Fitting a nanobody to aspartate 1-decarboxylase

A surface that mixes exposed backbone, greasy side chains and charges of both signs poses an awkward chemical problem. A binder must cover the nonpolar parts while replacing the water it strips from the polar ones. The target here was bacterial aspartate 1-decarboxylase, which presented such a surface across a strand, a helix and neighbouring loops, and the binder was a 113-residue nanobody.

Target sequence: MFRTMLKSKIHRATVTQADLHYVGSVTVDEDLLDAADLLPGEQVAIVDITNGARLETYVIPGRRGSGVIGINGAAAHLVHPGDLVILISYGQMDDAEARAYRPKVVHVDADNKIVELTADPTTAAPGTAGAPVPNPLAATPA

Starting nanobody: EVQLVESGGGVVQPGGSLRLSCVASRITVDNRFFAWYRQTPGNQRDWLATILKGDRTQYADSVKGRFTVSRDNAKNTVYLQMNSLRPEDTALYYCRDTTDGYWGQGTLVTVSS

Computed backbone of the complex, before any changes:
């Protein structure tokens, strides 16, 4: 049996630019792609925390260390510069892999600098921009 | 059990330098993300710096250019080199394994005349 599992996310990053006229995609600082285990062309879901929009697109590499999160194409109608977003990737895993897999959660500051890479999607990281209160209802992993 | 042990804190004059060490046990420092934080009484821990995979680094603006994070895989140790220290750098300094969220006990740095 295969399960679709959270592979990685870039949590509460700030959109740095949006352009209707570029080819559809999301441009992402290559440091963020590496930390989130995202390959060029890989599918991501984008959740806009600021306005509630959700969409799917693919990533392209942005200048390493730039902090870029660039929304390209029609998605620029939904997601705007300054918005807080979550970029989410999923993987298909067999049952054994899914039970052992630890997701990669990238936490960033207001400039999209990488503060932490964690393996627990339910825990807030100290020092992250706009970090939510940890979910007190979630079970703590053993 | 994983342990992180910070050392190298102490008292130093403004403009001075210190190097903090964080020795890890039961985990390797190689290709893991480690962060340095500091805390003053009554405040939350402030992020200072993170060493990424491939030894790339990220710094908070308040310390960029003065602090350098590095690692020595042979000694299983992460370092924070602190230069041009100021009185406002006085704090308890913590090393953190960001993957599993382990903290060290902290090492005190005091910058005063």
């Amino acid at each position: 049996m295969f399960r679709t599992m959270l592979k990685s996310k870039i949590h509460r990053a700030t959109v740095t630019q949006a352009d209707l006229h570029y080819v559809g995609s999301v441009t992402v600082d290559e440091d963020l792609l590496d930390a989130a285990d995202l390959l060029p062309g890989e599918q991501v879901a984008i959740v806009d925390i600021t306005n509630g929009a959700r969409l799917e697109t693919y990533v392209i590499p942005g200048r390493r260390g730039s902090g870029v999160i660039g929304i390209n194409g029609a998605a620029a109608h939904l997601v705007h510069p300054g918005d807080l977003v979550i970029l989410i990737s999923y993987g298909q895993m067999d049952d054994a892999e899914a039970r052992a897999y630890r997701p990669k959660v990238v936490h960033v500051d207001a400039d999209n600098k990488i503060v932490e890479l964690t393996a627990d999607p339910t825990t807030a990281a100290p020092g992250t921009a706009g970090a939510p209160v940890p979910n007190p209802l979630a079970a703590t992993p053993a | 059990e994983v342990q992180l042990v910070e050392s190298g804190g102490g008292v130093v004059q403004p403009g001075g330098s210190l190097r903090l060490s964080c020795v890890a046990s039961r985990i390797t420092v190689d290709n893991r993300f480690f962060a340095w934080y500091r805390q003053t009484p009554g405040n939350q821990r402030d992020w200072l710096a993170t060493i990424l995979k491939g030894d790339r680094t990220q710094y908070a603006d308040s310390v960029k250019g003065r602090f350098t994070v590095s690692r020595d895989n042979a000694k299983n140790t992460v370092y924070l080199q602190m230069n041009s220290l100021r009185p406002e750098d006085t704090a308890l300094y913590y090393c953190r394994d960001t993957t599993d969220g382990y903290w060290g006990q902290g090492t005190l740095v005091t910058v005063s005349s």

Residues are numbered sequentially along each chain, not by an antibody convention. All structures and outcomes below are computed predictions, and none was checked by experiment. Each round made one or more changes to the best nanobody so far, called the reference, and was compared with it.

Round 1 made R56Y in CDR2, the second binding loop. Arg56 had formed a salt bridge with target Asp31 while lying against target Arg64, despite their like charges. Predicted affinity fell far below that of the reference. No reliable bound structure emerged. Tyrosine offers bulk but no positive charge, so the loss of the salt bridge was a likely cause.

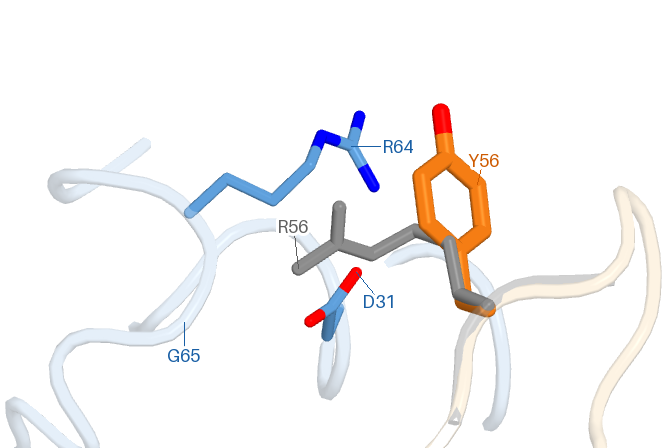
R56Y laid onto the reference pose near target Asp31 and Arg64, with the old side chain gray, the new one orange and target residues blue. Here and below, any dashes link polar atoms that lie close in one sampled model; a bond that most other predictions lack is treated as absent in the text.

Round 2 combined F33R+T50V+D100L. Phe33, in CDR1, had rested on target Ala35, Ile114 and Leu117. Thr50, in CDR2, had touched target Val115 and hydrogen-bonded to its backbone, and Asp100, in CDR3, had paired with target Arg102. With these changes, modelled binding weakened sharply. The complex could not be placed with confidence. Putting a charge on a nonpolar patch or removing either polar partner could each have been responsible.

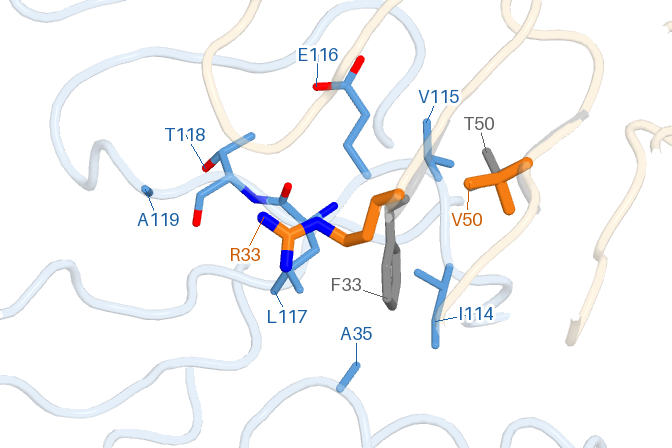
F33R and T50V laid onto the reference pose, with target Ala35 and Ile114 through Ala119.

Round 3 tried F33V+T98N. Phe33 covered that nonpolar patch, while Thr98, in CDR3, lay against target Glu116 and hydrogen-bonded to the backbone of target Leu117. Predicted affinity was much worse, and no dependable pose was found. Valine may have been too short to replace the ring, though the asparagine could also have contributed.

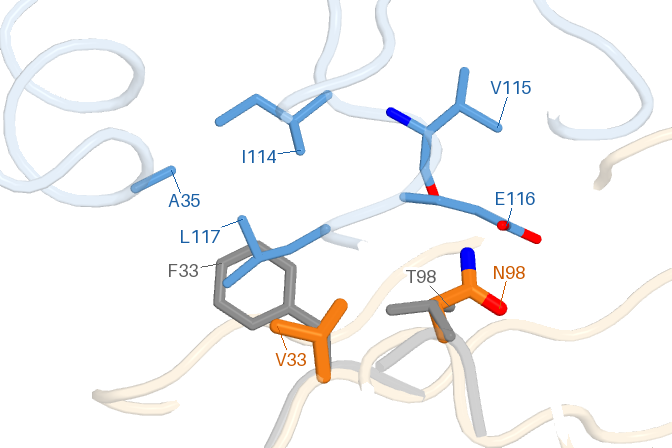
F33V and T98N laid onto the reference pose, with target Ala35 and Ile114 through Leu117.

Round 4 made T98L+T99D. Next to Thr98 and its hold on the target strand, Thr99 had formed backbone-to-backbone hydrogen bonds with target Leu117 and Ala119. The variant's computed affinity decreased greatly. Leu98 packed against target Glu116 and Leu117, but Asp99 kept no lasting contact, and the hydrogen bonds from binder Tyr37 and Thr50 switched partners. Loss of the backbone pairing plausibly mattered, perhaps because a carboxylate was unwelcome so near target Glu116.

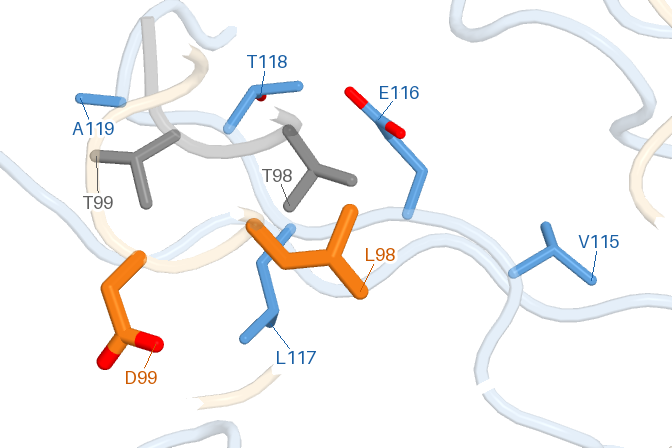
T98L and T99D beside target Val115 through Ala119.

Round 5 tested T99Q+D100T, replacing the residue paired with the target backbone and the one salt-bridged to target Arg102. Predicted affinity stayed about level with the reference, which was kept. Gln99 only grazed target Leu117 and Ala119, and Thr100 had no persistent partner. The salt bridge therefore seemed dispensable, although the contacts did not explain why weaker backbone pairing cost so little here.

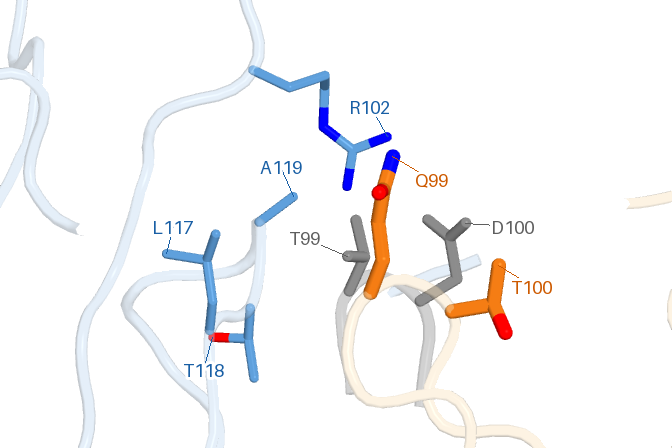
T99Q and D100T near target Arg102, Leu117 and Ala119.

Round 6 introduced T98V+T99I at the two threonines that hydrogen-bonded to the target backbone around Leu117. Binding was predicted to weaken severely, and no trustworthy pose remained. Both changes kept threonine's branched shape while removing its hydroxyl, but the pair could not show whether lost polarity, added bulk or altered loop shape was to blame.

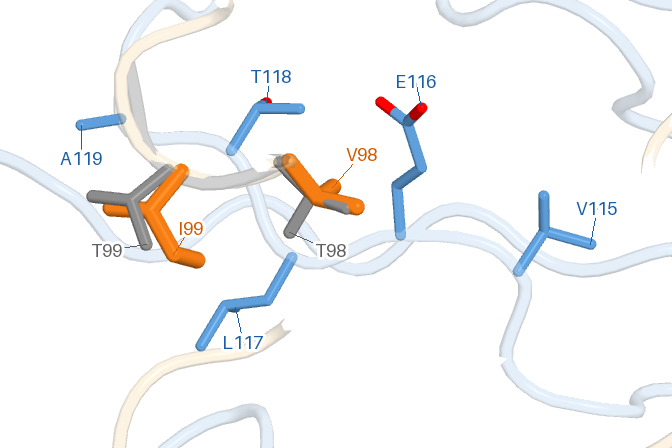
T98V and T99I laid onto the reference pose, beside target Val115 through Ala119.

Round 7 combined R56E+Q58E+T99N. Arg56 had paired with target Asp31, Gln58 had lain against target Lys113 and Ile114, and Thr99 had bonded to the target backbone. Modelled affinity worsened greatly. The nanobody shifted, so that Glu56 paired with target Lys104, Glu58 met target Leu117, and Asn99 bonded through its backbone to target Arg102. Phe33 left target Ala35 and Ile114. Repulsion from target Asp31 may have driven the move, and the new contacts evidently did not repay the old ones.

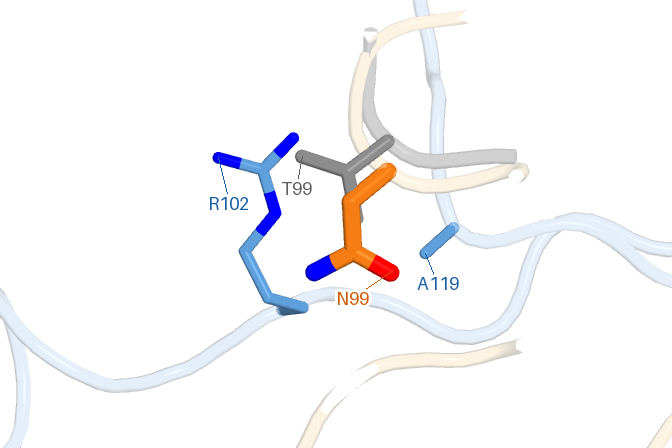
T99N near target Arg102 and Ala119, with the old binder laid onto the new pose.

Round 8 made the single change L52V in CDR2, where Leu52 had packed against target Ile114. The variant's predicted affinity dropped steeply, with no convincing bound arrangement. Valine is just one carbon smaller, but it branches closer to the backbone and reaches less far. The position probably needed leucine's length or shape as well as its nonpolar character.

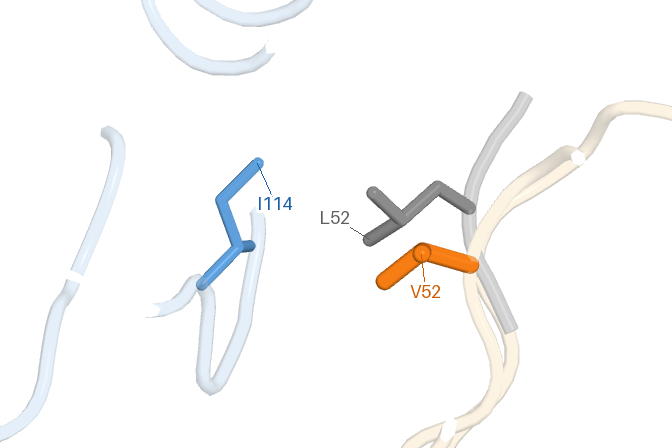
L52V beside target Ile114.

Round 9 tried F33W+R56E+Y59K. Phe33 had covered the nonpolar patch, Arg56 had paired with target Asp31, and Tyr59, in CDR2, had hydrogen-bonded through its backbone to target Lys113. Computed affinity ended far below the reference, and the pose was uncertain. The charge reversal at position 56 was a suspect, given the earlier losses there, so little could be concluded about tryptophan or lysine.

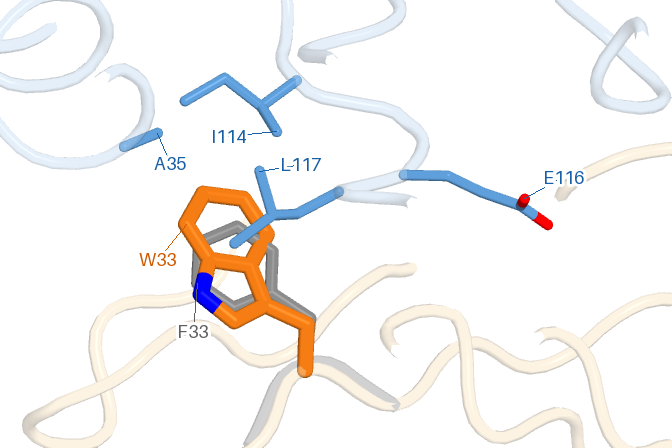
F33W laid onto the reference pose, with target Ala35, Ile114, Glu116 and Leu117.

Round 10 made G54N at a CDR2 glycine that had no regular contact with the target. With this change, predicted binding improved, and the variant became the reference. Asn54 lightly brushed target Asp31, Asp34 and Arg64. A neutral amide can both donate and accept hydrogen bonds, which may have suited these mixed charges, though such faint contacts were only a partial explanation.

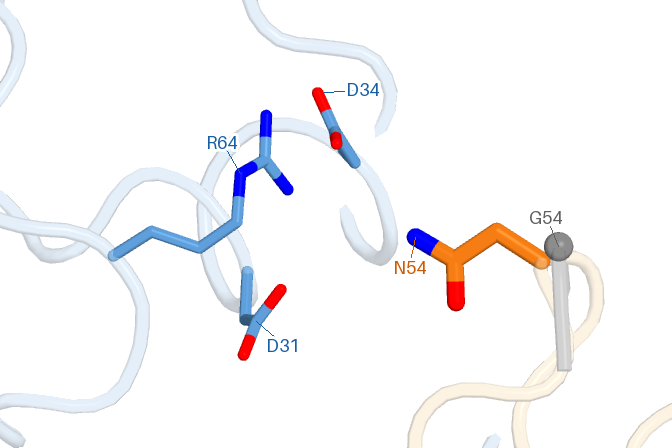
G54N near target Asp31, Asp34 and Arg64.

Round 11 added N31D+T99G to the new reference. Binder Asn31, in CDR1, had no steady partner, and Thr99 was now paired with the backbone of target Leu117 alone. Predicted affinity worsened, and the changes were dropped. Binder Asp31 also stayed clear of the target, and Gly99 kept the backbone bond, so the contacts gave no explanation. A more flexible loop or the added negative charge might have been the cost.

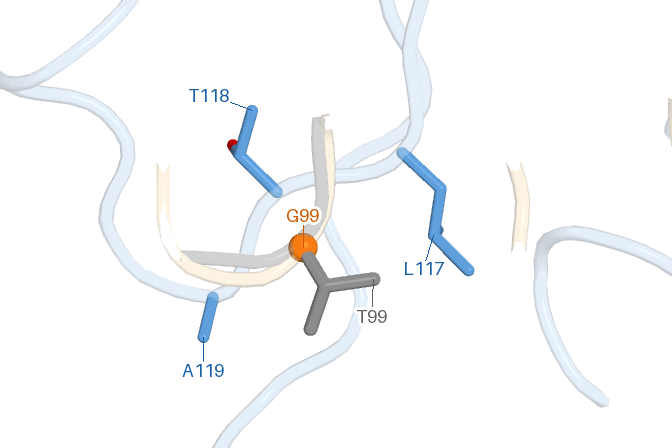
T99G beside target Leu117, Thr118 and Ala119.

Round 12 combined T50S+R56Y+T98F. The two threonines had hydrogen-bonded to the backbone of target Val115 and Leu117 respectively, and Arg56 had paired with target Asp31. The variant's modelled affinity decreased sharply, and it had no reliable pose. R56Y had done as much alone in round 1, so the serine and phenylalanine could not be judged.

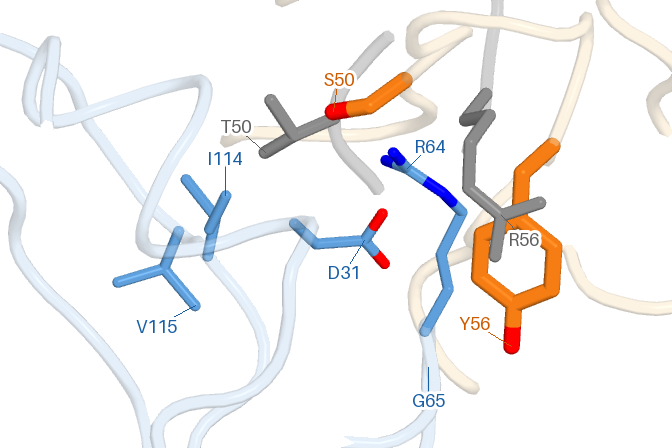
R56Y and T50S with target Asp31, Arg64, Ile114 and Val115.

Round 13 tested T50L alone, at the threonine that both touched target Val115 and bonded to its backbone. Predicted affinity fell a long way below the reference, and no confident placement was found. Leucine is larger and has no hydroxyl, so it probably crowded the strand or left a backbone group without a partner.

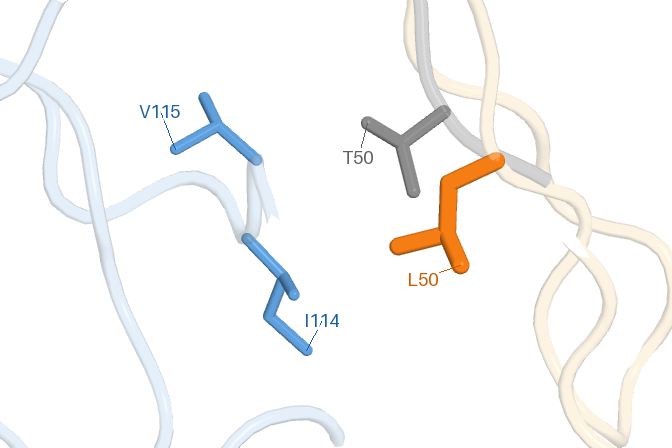
T50L beside target Ile114 and Val115.

Round 14 made R56G+D100M, at the residues salt-bridged to target Asp31 and Arg102. With this pair, computed binding weakened greatly. Gly56 made no lasting contact, and Met100 scarcely reached target Arg102. Since round 5 had given up the Asp100 bridge at little cost, the missing arginine was the likelier cause.

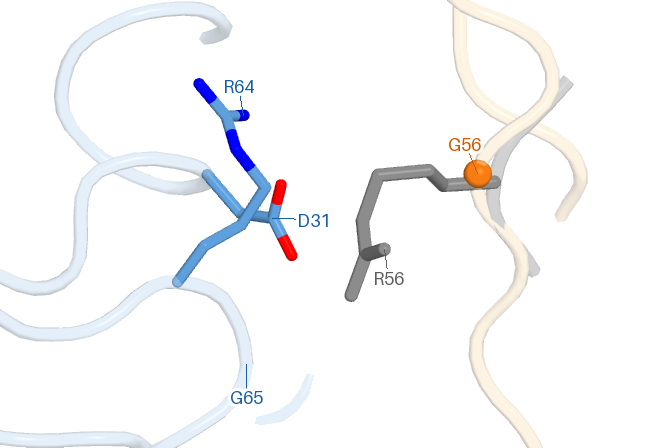
R56G near target Asp31, Arg64 and Gly65.

Round 15 made R56D alone, again replacing the partner of target Asp31. Predicted affinity was far worse, with no dependable pose. The change presumably turned attraction into repulsion, and any pull toward target Arg64 did not compensate. Aromatic, acidic and glycine replacements had all fared badly, consistent with a need for a long, positive side chain.

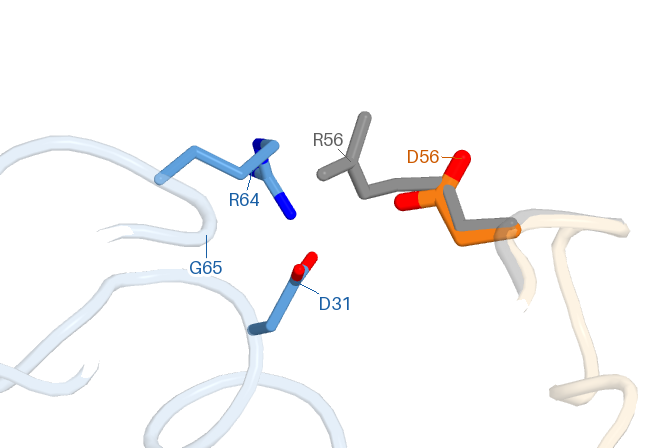
R56D laid onto the reference pose, near target Asp31 and Arg64.

Round 16 tried F33Y+T98L. In this reference, Phe33 touched target Ile114 and Leu117, while Thr98 touched target Glu116 and bonded to the backbone of target Leu117. The variant's predicted affinity was roughly maintained, and the reference stood. Tyr33 packed against target Ala35 and Leu117, and Leu98 against target Glu116. Binder Tyr37 and Thr50 moved their hydrogen bonds to the backbone of target Val115 and Ile114. The Thr98 hydroxyl thus seemed replaceable in this setting, which cast more suspicion on T99D in round 4.

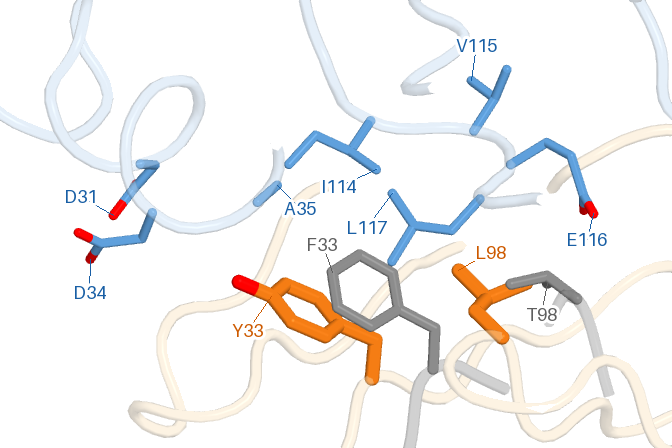
F33Y and T98L with target Ala35, Ile114, Glu116 and Leu117.

Round 17 made Y59L+T99V. Both old residues had bonded through their backbones, Tyr59 to target Lys113 and Thr99 to target Leu117. Modelled affinity rose above the reference, and both changes were carried forward. Leu59 kept its bond, while Val99 paired with both Leu117 and Ala119 of the target. Valine favors an extended backbone and may have steadied this pairing. However, the similar isoleucine had been part of the large loss in round 6, and neither change here was tested alone.

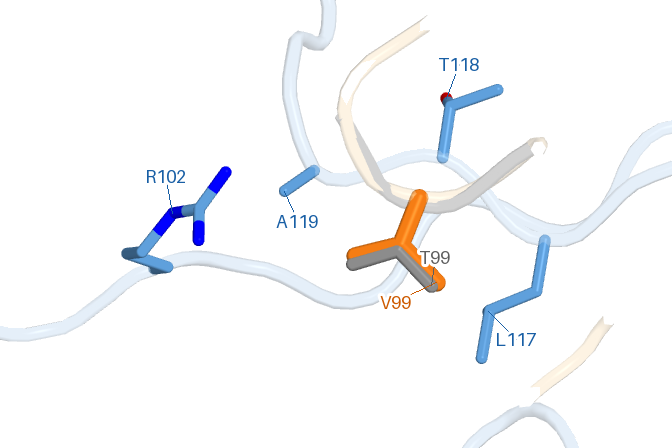
T99V with target Arg102, Leu117, Thr118 and Ala119.

Round 18 combined F33Y+A35I+L59F. Phe33 had lain on target Ala35, Ile114 and Leu117, the binder's own Ala35, in CDR1, had barely reached target Val115, and Leu59 had bonded to target Lys113. With these changes, predicted binding improved, and the variant became the reference. Tyr33 packed on target Ala35 and Leu117 and added a hydrogen bond to the backbone of that alanine. Ile35 reached target Glu116, and Phe59 kept the backbone bond. Framework residues Tyr37 and Trp47, along with Thr50, formed new bonds to the backbone of target Val115 and Ile114, while Tyr37 let go of target Glu116 and Pro126. Fuller packing along the strand may have helped, but no single change could be credited.

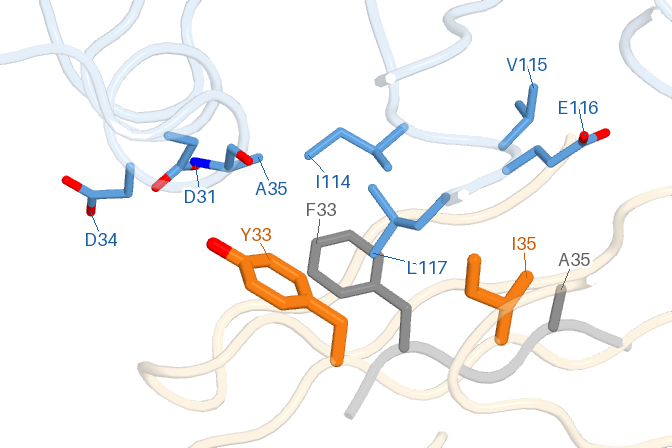
F33Y and A35I with target Asp31, Asp34, Ala35 and Ile114 through Leu117.

That variant was the best overall, differing from the start by F33Y+A35I+G54N+Y59F+T99V. Its interface was modelled with confidence, and its predicted binding was far better than that of the starting nanobody.

Final nanobody: EVQLVESGGGVVQPGGSLRLSCVASRITVDNRYFIWYRQTPGNQRDWLATILKNDRTQFADSVKGRFTVSRDNAKNTVYLQMNSLRPEDTALYYCRDTVDGYWGQGTLVTVSS

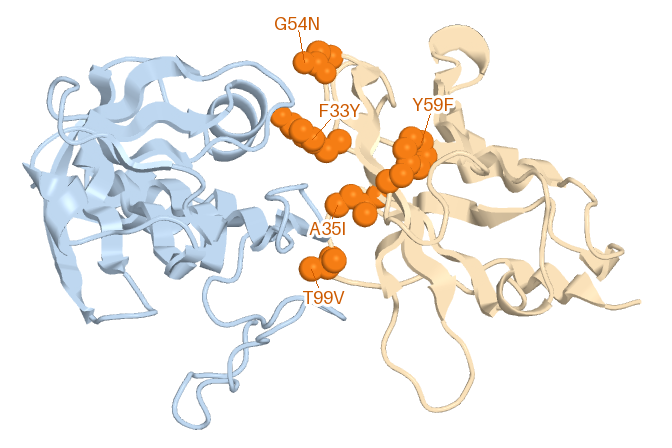
The whole final complex, with the target pale blue, the binder pale orange and the side chains that differ from the start as orange spheres.

The predictions favored a binder that followed the target from Lys113 to Ala119, satisfying its backbone and covering its side chains. Tyr37, Trp47, Thr50 and Gln58 supplied hydrogen bonds, as did the backbones of positions 59 and 99, where the best design carried phenylalanine and valine. It also had tyrosine at position 33 over target Ala35 and Leu117, and isoleucine at position 35 against target Glu116, though these preferences came from combined changes. At target Asp31, the clearest preferences were for arginine at position 56, a neutral amide at position 54 and leucine at position 52, all of which contacted that aspartate in the final model. The salt bridge from Asp100 to target Arg102 appeared less important.

The predictions argued most firmly against removing or reversing the charge at position 56, shortening Leu52, or putting a bulky nonpolar residue in place of Thr50. More tentatively, they disfavored a small or charged side chain at position 33 and an acidic one at position 99.